Side chains at the interface of a minibinder and an SH3 domain-containing protein

The surface this binder covers is a patch of strands and loops where aromatic and aliphatic side chains lie among glycines, arginines and aspartates. It belongs to an SH3 domain-containing protein from Hyphomicrobiales, and the binder is an 80-residue miniprotein that meets it mainly through two helices.

Target sequence: MKFVTLCAAAMLASTLYASGPAAAQALDPWCEQQARLTCGDRDGVLSMTDCSSEPDFWSGIPNECVGDLQTMVEMEREAGVASGSASQPAGTMLGFSYGGILREGPGMDFRRIASLRDGDEIEILEDTGIWFDGYKWFRVATARGTGFHWGGIFCHEGGASVDGILSSCN

Starting binder sequence: MLRFIGNPSDIEFEAIREFAISIVEAAGFEPSEIDILISERDGAFELYDEKNKFRIYTKSFKEFLRRSREYLRELLRRLQ

Folding the sequences together gives this model.
């Protein structure tokens, strides 16, 4: 019962909020559980990045968890948590934004990360499965960051129509 | 001046506003230099260029984006 709490003369913030990424402050344990259930990672061996790459992952996530999960995925990417398992091939679907807002999550209520410009190249990483006003939210990589962009304001490079995206760029 | 009249909380109108501003700025202009009115009412979108007597009016968000992008890009190209 008497722990080293009083002996913390070393100012080891690591015992408070500085435990590095994946601390409870960054992701609610309930939200992590929902993510792992959605991606089927019962053993907890996947990073949130790898977990989030499952088809339709984002459509299965409670809305209150999406922002925190996106933040965790961004932190993993920046920290170099490259998958030790077979990482997916780099996304092959490219497109161009007409402008609009890059957001932390797939909805109007999520905080904006950046404003894109007409002609900004995007890599379309994942279909969230979340429809809004006739189009879907997609996770995209851009020069301004990785986040969620509404399919009503970008096009994809390719000949076939893609469900939930405004049009091909052609 | 580039003007917008519509519901700023509507995602389609927000997208149109951001899109139009981005096109104008990407061409090297300030929005104040471009005399275009973009409006939305009851799900219908309008672009009006009084100087050139040109108007787009449609209830289709997709059609509006396509036509307004084509028009704005061509207009700005001529102004350069």
């Amino acid at each position: 019962m008497k722990f080293v709490t009083l002996c913390a003369a070393a100012m080891l913030a690591s015992t408070l909020y500085a435990s590095g990424p994946a601390a409870a402050q960054a992701l609610d344990p309930w939200c992590e559980q929902q993510a792992r259930l959605t991606c089927g990672d019962r053993d907890g061996v996947l990073s949130m990045t790898d977990c989030s790459s499952e088809p339709d992952f984002w459509s299965g996530i409670p809305n209150e968890c999406v922002g925190d999960l996106q933040t965790m995925v961004e932190m993993e990417r920046e920290a170099g948590v490259a998958s030790g398992s077979a990482s997916q091939p780099a996304g092959t679907m490219l497109g161009f934004s007409y402008g609009g807002i890059l957001r932390e999550g797939p909805g109007m209520d999520f905080r904006r990360i950046a404003s894109l410009r007409d002609g900004d190249e995007i890599e379309i990483l994942e279909d969230t499965g979340i429809w809004f006003d006739g189009y879907k939210w997609f996770r995209v990589a851009t020069a301004r960051g990785t986040g969620f962009h509404w399919g009503g304001i970008f096009c994809h490079e390719g000949g076939a129509s893609v469900d939930g995206i405004l049009s091909s760029c052609n | 001046m580039l003007r917008f009249i519509g519901n700023p909380s509507d995602i389609e109108f927000e997208a149109i506003r951001e899109f139009a501003i981005s096109i104008v700025e990407a061409a090297g202009f300030e929005p104040s230099e471009i005399d275009i009115l973009i409006s939305e009412r009851d799900g219908a979108f309008e672009l009006y260029d009084e100087k050139n007597k040109f108007r787009i009016y449609t209830k289709s968000f997709k059609e509006f984006l396509r036509r307004s992008r084509e028009y704005l890009r061509e207009l700005l190209r001529r102004l350069q």

The binder's first helix runs from target D133 and W150, past I101, to Y98 and D118. Its second helix covers target Y135, G152 and L166 and also reaches Y98 and D118. Each variant makes one swap in the best design so far, and the swap is carried forward only if it improves on that design. All structures and outcomes here come from computation, and none from experiment.

1. The S9K variant looks like a wash for predicted binding. Binder S9 sits in a loop and only grazes target M108, and lysine does the same. The extra length and positive charge find no new partner, so serine stays.

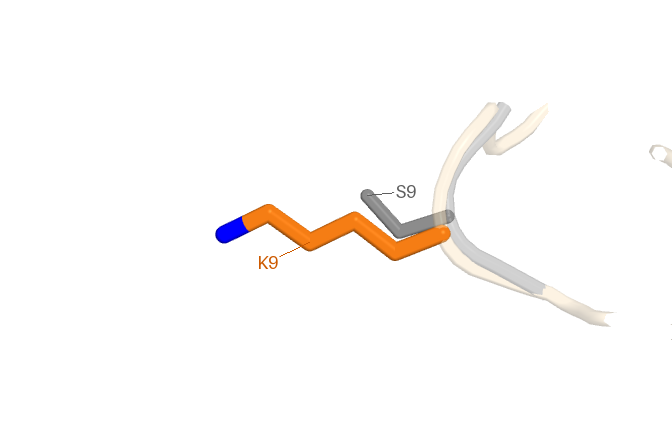
Binder swap S9K, with the old side chain gray and the new one orange; target residues, blue in close-ups, are too distant to be drawn here. The close-ups each come from a single predicted structure, whose polar contacts are dashed; the text goes by what most predictions agree on, which may be fewer bonds.

2. For this binder, E14W is predicted to hinder binding. In the first helix, E14 lies against target I101 and forms a salt bridge with target R103, both in a strand. The tryptophan variant cannot be placed reliably, so its contacts are unknown. A bulky neutral ring cannot replace the charge pair, which may explain the setback.

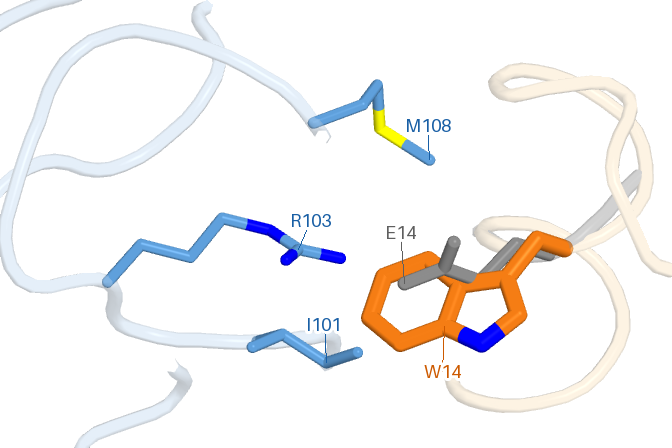
E14W overlaid on the earlier design's pose, with target I101, R103 and M108.

3. Relative to the best design so far, E18W makes the modelled interaction weaker. Binder E18, a helical turn beyond E14, rests on target G100 and I101. No dependable pose emerges with tryptophan. Packing against glycine means lying close to the target's backbone, where there may be little room for a rigid double ring.

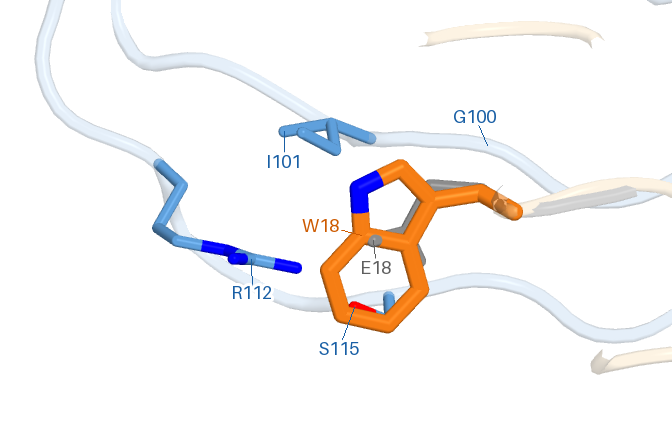
E18W overlaid on the earlier design's pose, with target G100, I101, R112 and S115.

4. The computed effect of S22N on binding is unfavorable. In the first helix, S22 hydrogen-bonds to the backbone of target Y98 and D118 and touches target R117. Where the asparagine variant sits is uncertain. Asparagine is also polar, but its amide reaches farther than a serine hydroxyl and plausibly fits this backbone less well.

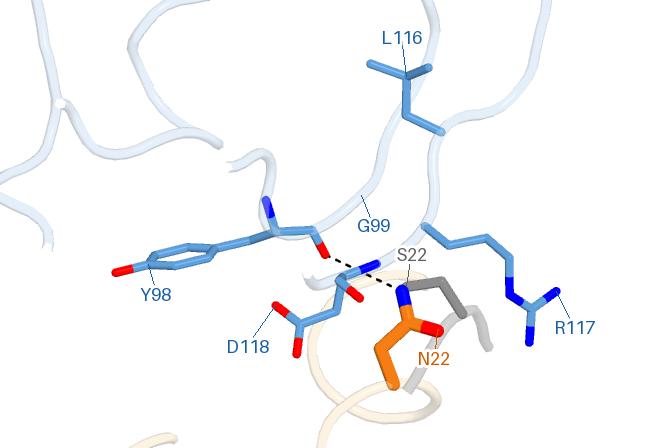
S22N beside target Y98, G99, L116, R117 and D118.

5. Consider E12K, which is predicted to improve binding. Early in the first helix, E12 presses against target D133, putting two negative charges together. Lysine keeps that contact, forms a salt bridge with the aspartate and also lies against target W150. Turning repulsion into attraction apparently outweighs two losses: binder A15 leaves target W150, and binder S22 loses its hydrogen bond to target Y98. E12K is carried forward.

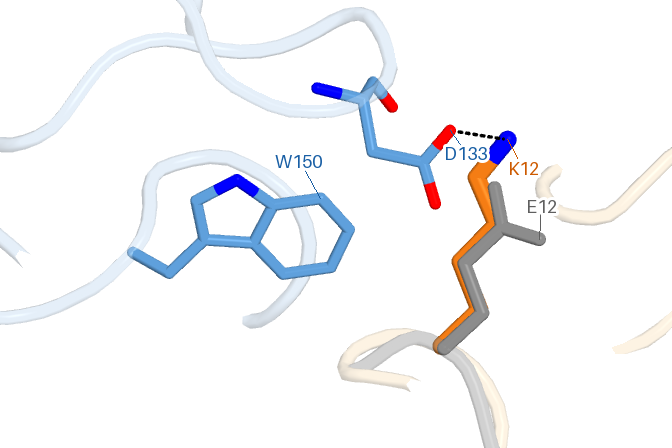
E12K beside target D133 and W150.

6. The S22K variant looks like a step backward in predicted binding. Binder S22 now touches target R117 and hydrogen-bonds to the backbone of target D118. Lysine contacts target S115 and R117, but gives up the hydrogen bond and brings a positive charge close to the arginine. Together with S22N, this suggests that the site suits a small hydroxyl side chain.

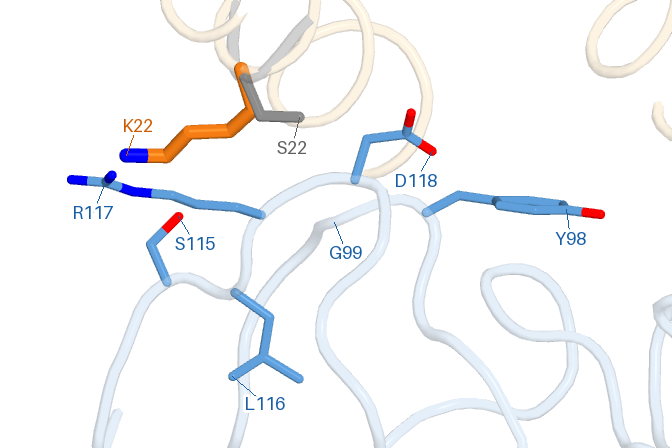
S22K among target residues including S115, R117 and D118.

7. For this binder, E18I is expected to hinder binding. In the best design so far, E18 rests on target G100 and I101 and hydrogen-bonds to target S115. Isoleucine keeps the packing and extends it to target G99, but its side chain cannot hydrogen-bond. Since tryptophan also fares worse, a flexible chain with a polar tip seems more useful here than added nonpolar surface.

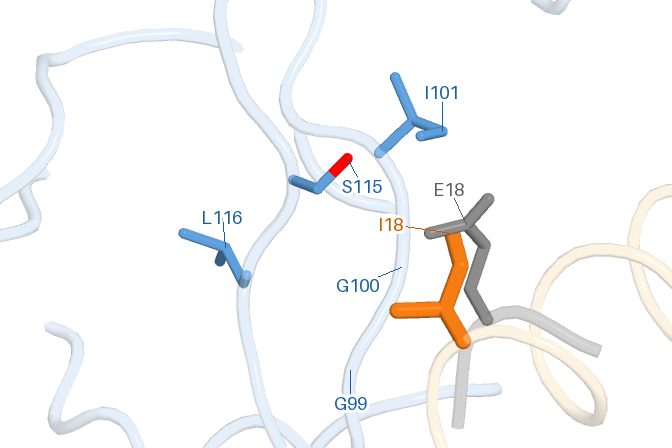
E18I beside target G99, G100, I101, S115 and L116.

8. Relative to the best design so far, K12I makes the predicted interaction far weaker. Binder K12 pairs with target D133 and leans on target W150, whereas the isoleucine variant has no trustworthy placement. Isoleucine is shorter, branched and uncharged. The likely lesson is that lysine contributes an attraction of its own, beyond removing the original glutamate's repulsion.

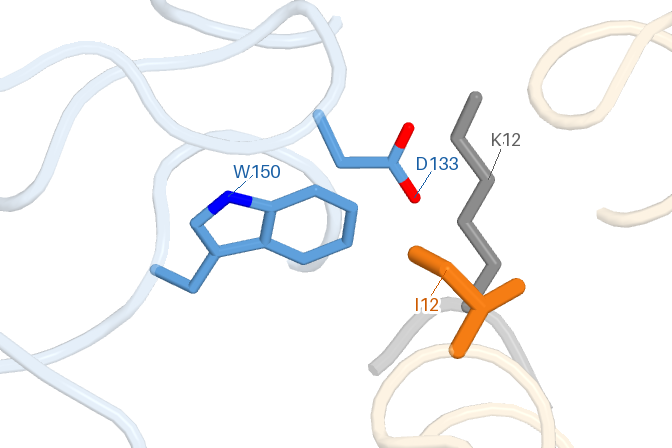
K12I overlaid on the earlier design's pose, with target D133 and W150.

9. The modelled effect of R69H on binding is strongly unfavorable. In the second helix, R69 lies against target Y98 and forms a salt bridge with target D118. The histidine complex is too uncertain to read contacts from. Histidine is shorter and mostly uncharged at neutral pH, so it probably cannot serve both partners as arginine does.

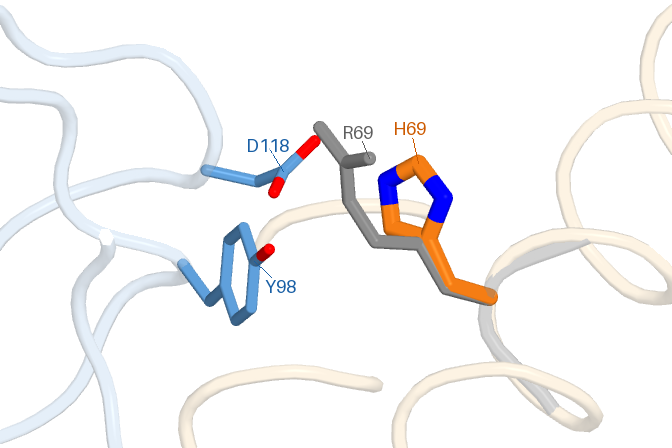
R69H overlaid on the earlier design's pose, with target Y98 and D118.

10. Consider F61Y, which improves computed binding. In the second helix, F61 nestles against target Y135, W150 and G152. Tyrosine preserves this packing and adds a hydrogen bond to the backbone of target G152, while binder A15 regains contact with target W150. The gain plausibly comes from adding a polar anchor without giving up the aromatic ring. F61Y is carried forward with E12K.

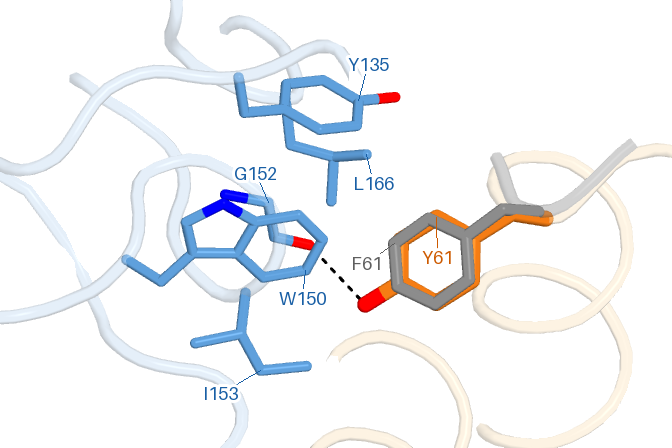
F61Y beside target Y135, W150, G152, I153 and L166.

11. The F19M variant looks like a large improvement in predicted binding. Binder F19, in the first helix, contacts target Y98, and methionine has the same partner, so the contacts alone do not explain the gain. One possibility is that a flexible, sulfur-containing chain settles against the tyrosine more comfortably than a rigid ring. F19M joins the best design so far.

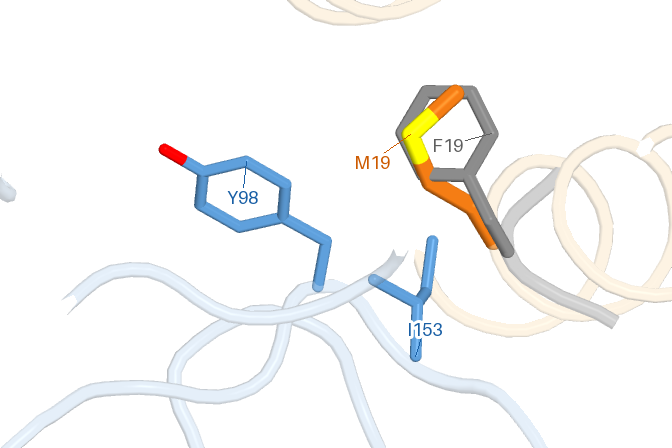
F19M beside target Y98 and I153.

12. For this binder, R69I is predicted to hinder binding. Isoleucine still touches target Y98 but loses arginine's packing and salt bridge with target D118. Elsewhere, binder M19 leaves target Y98, and binder E18 loses a salt bridge that it has by now formed with target R112. Binder S22 recovers its hydrogen bond to the target Y98 backbone, apparently too little to compensate. As with histidine, the result suggests that position 69 needs reach and positive charge.

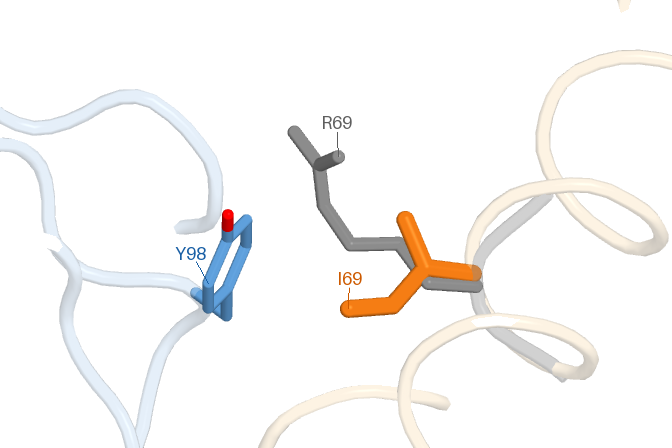
R69I beside target Y98, with the old binder overlaid on the new pose.

13. Relative to the best design so far, L65V leaves the modelled interaction about as strong. In the second helix, L65 touches target Y98, I153 and L166, and the shorter valine lets go of I153. Binder M19 picks up target I153 and binder Y61 reaches target L166, so neighbors may make up for the missing bulk. The salt bridge from binder E18 to target R112 is also lost. With no net gain, leucine stays.

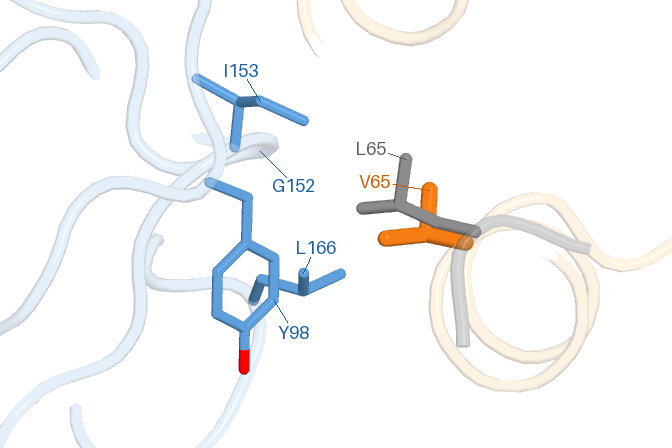
L65V beside target Y98, G152, I153 and L166.

14. The predicted effect of N7D on binding is essentially null. Neither asparagine nor aspartate makes a lasting contact with the target from this binder loop. Binder E18 again loses its salt bridge with target R112 at no evident cost, which suggests that this particular pair contributes little. The swap is not kept.

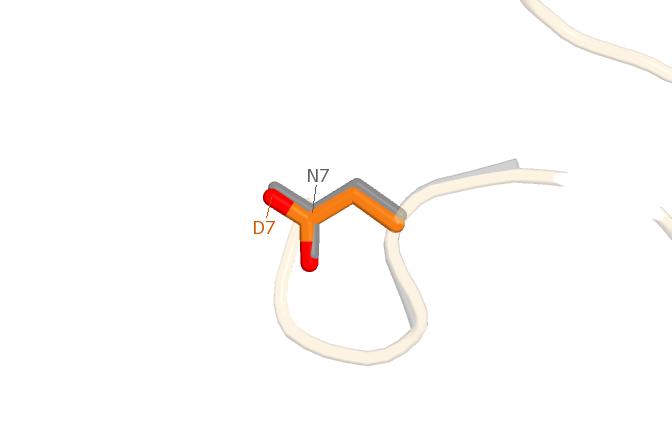
N7D, with no target residue near enough to be drawn.

15. Consider A15L, which is expected to worsen binding greatly. In the first helix, A15 at this stage touches only target I153. Leucine also reaches target G100 and W150, but binder I11 loses target W137, and binder E14 loses both its packing against target I101 and its salt bridge with target R103. The larger side chain probably acts as a wedge, gaining contacts for itself while displacing its neighbors.

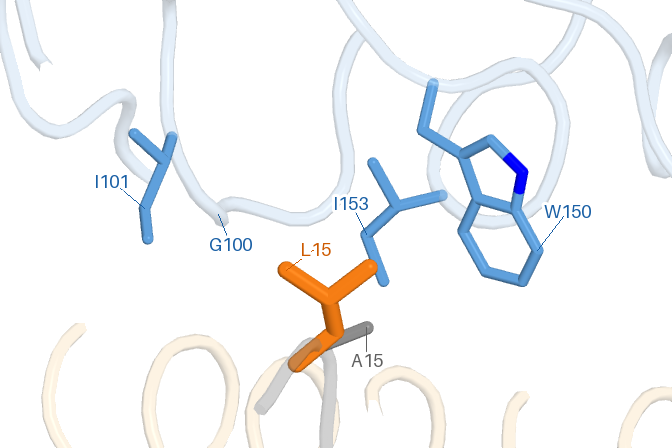
A15L beside target G100, I101, W150 and I153.

16. The S9K variant, now made alongside the retained swaps, again looks like a wash for predicted binding. Serine and lysine each merely brush target M108 from the binder loop. The changes in the helices seem to give this position no new role, and serine remains.

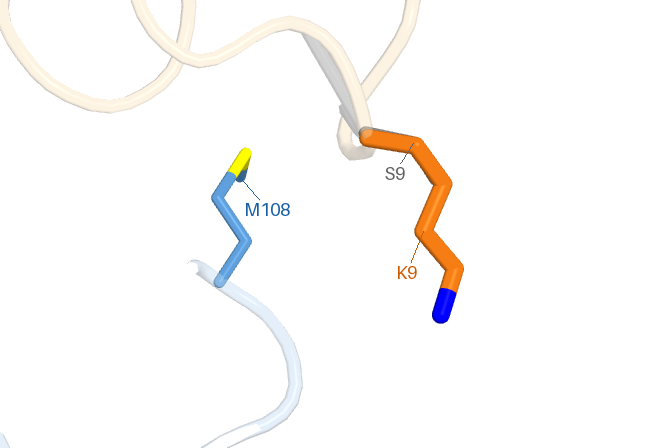
S9K beside target M108.

17. For this binder, L65Y is predicted to hinder binding severely. Tyrosine touches target Y98, I153 and L166, just as leucine does, but the first helix suffers. Binder A15 parts from target I153, binder M19 from target Y98, and binder E18 from target R112. Since the smaller valine is tolerated, the likely cause is excess bulk in a space the two helices share.

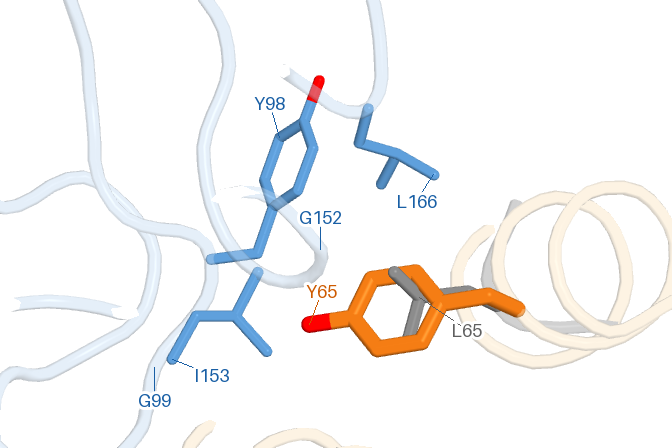
L65Y beside target Y98, G99, G152, I153 and L166.

The best design overall is E12K+F19M+F61Y. It is predicted to bind far better than the starting design, and its interface is modelled with confidence.

Final binder sequence: MLRFIGNPSDIKFEAIREMAISIVEAAGFEPSEIDILISERDGAFELYDEKNKFRIYTKSYKEFLRRSREYLRELLRRLQ

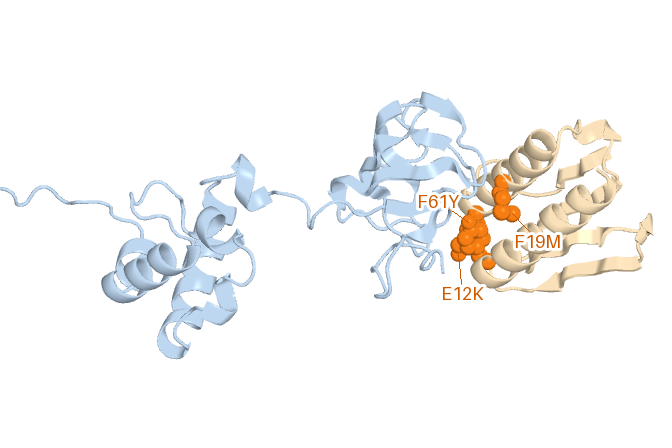
The whole final complex, with the target pale blue, the binder pale orange and the side chains changed by E12K+F19M+F61Y as orange spheres.

The predictions favor a binder with a closely fitted nonpolar center. Methionine suits binder position 19 against target Y98, and tyrosine suits position 61, where it lies on target Y135 and W150 and hydrogen-bonds to the G152 backbone. Binder position 15 does better as a small alanine, and position 65 accepts leucine or valine. Binder I11 also lies against target M108, F132, W137 and W150, although no variant tests it.

Around that center, the predictions favor complementary polar groups: binder K12 for target D133, binder E14 for target R103, binder E18 for target S115, and binder R69 and a small S22 for the side chain and backbone of target D118. They disfavor like charges beside target D133 or R117, the loss of these polar partners, and added bulk at binder positions 14, 15, 18, 22 and 65. The swaps at binder loop positions 7 and 9 make little difference. On this surface, a side chain's extra contacts need to be weighed against what it costs its neighbors.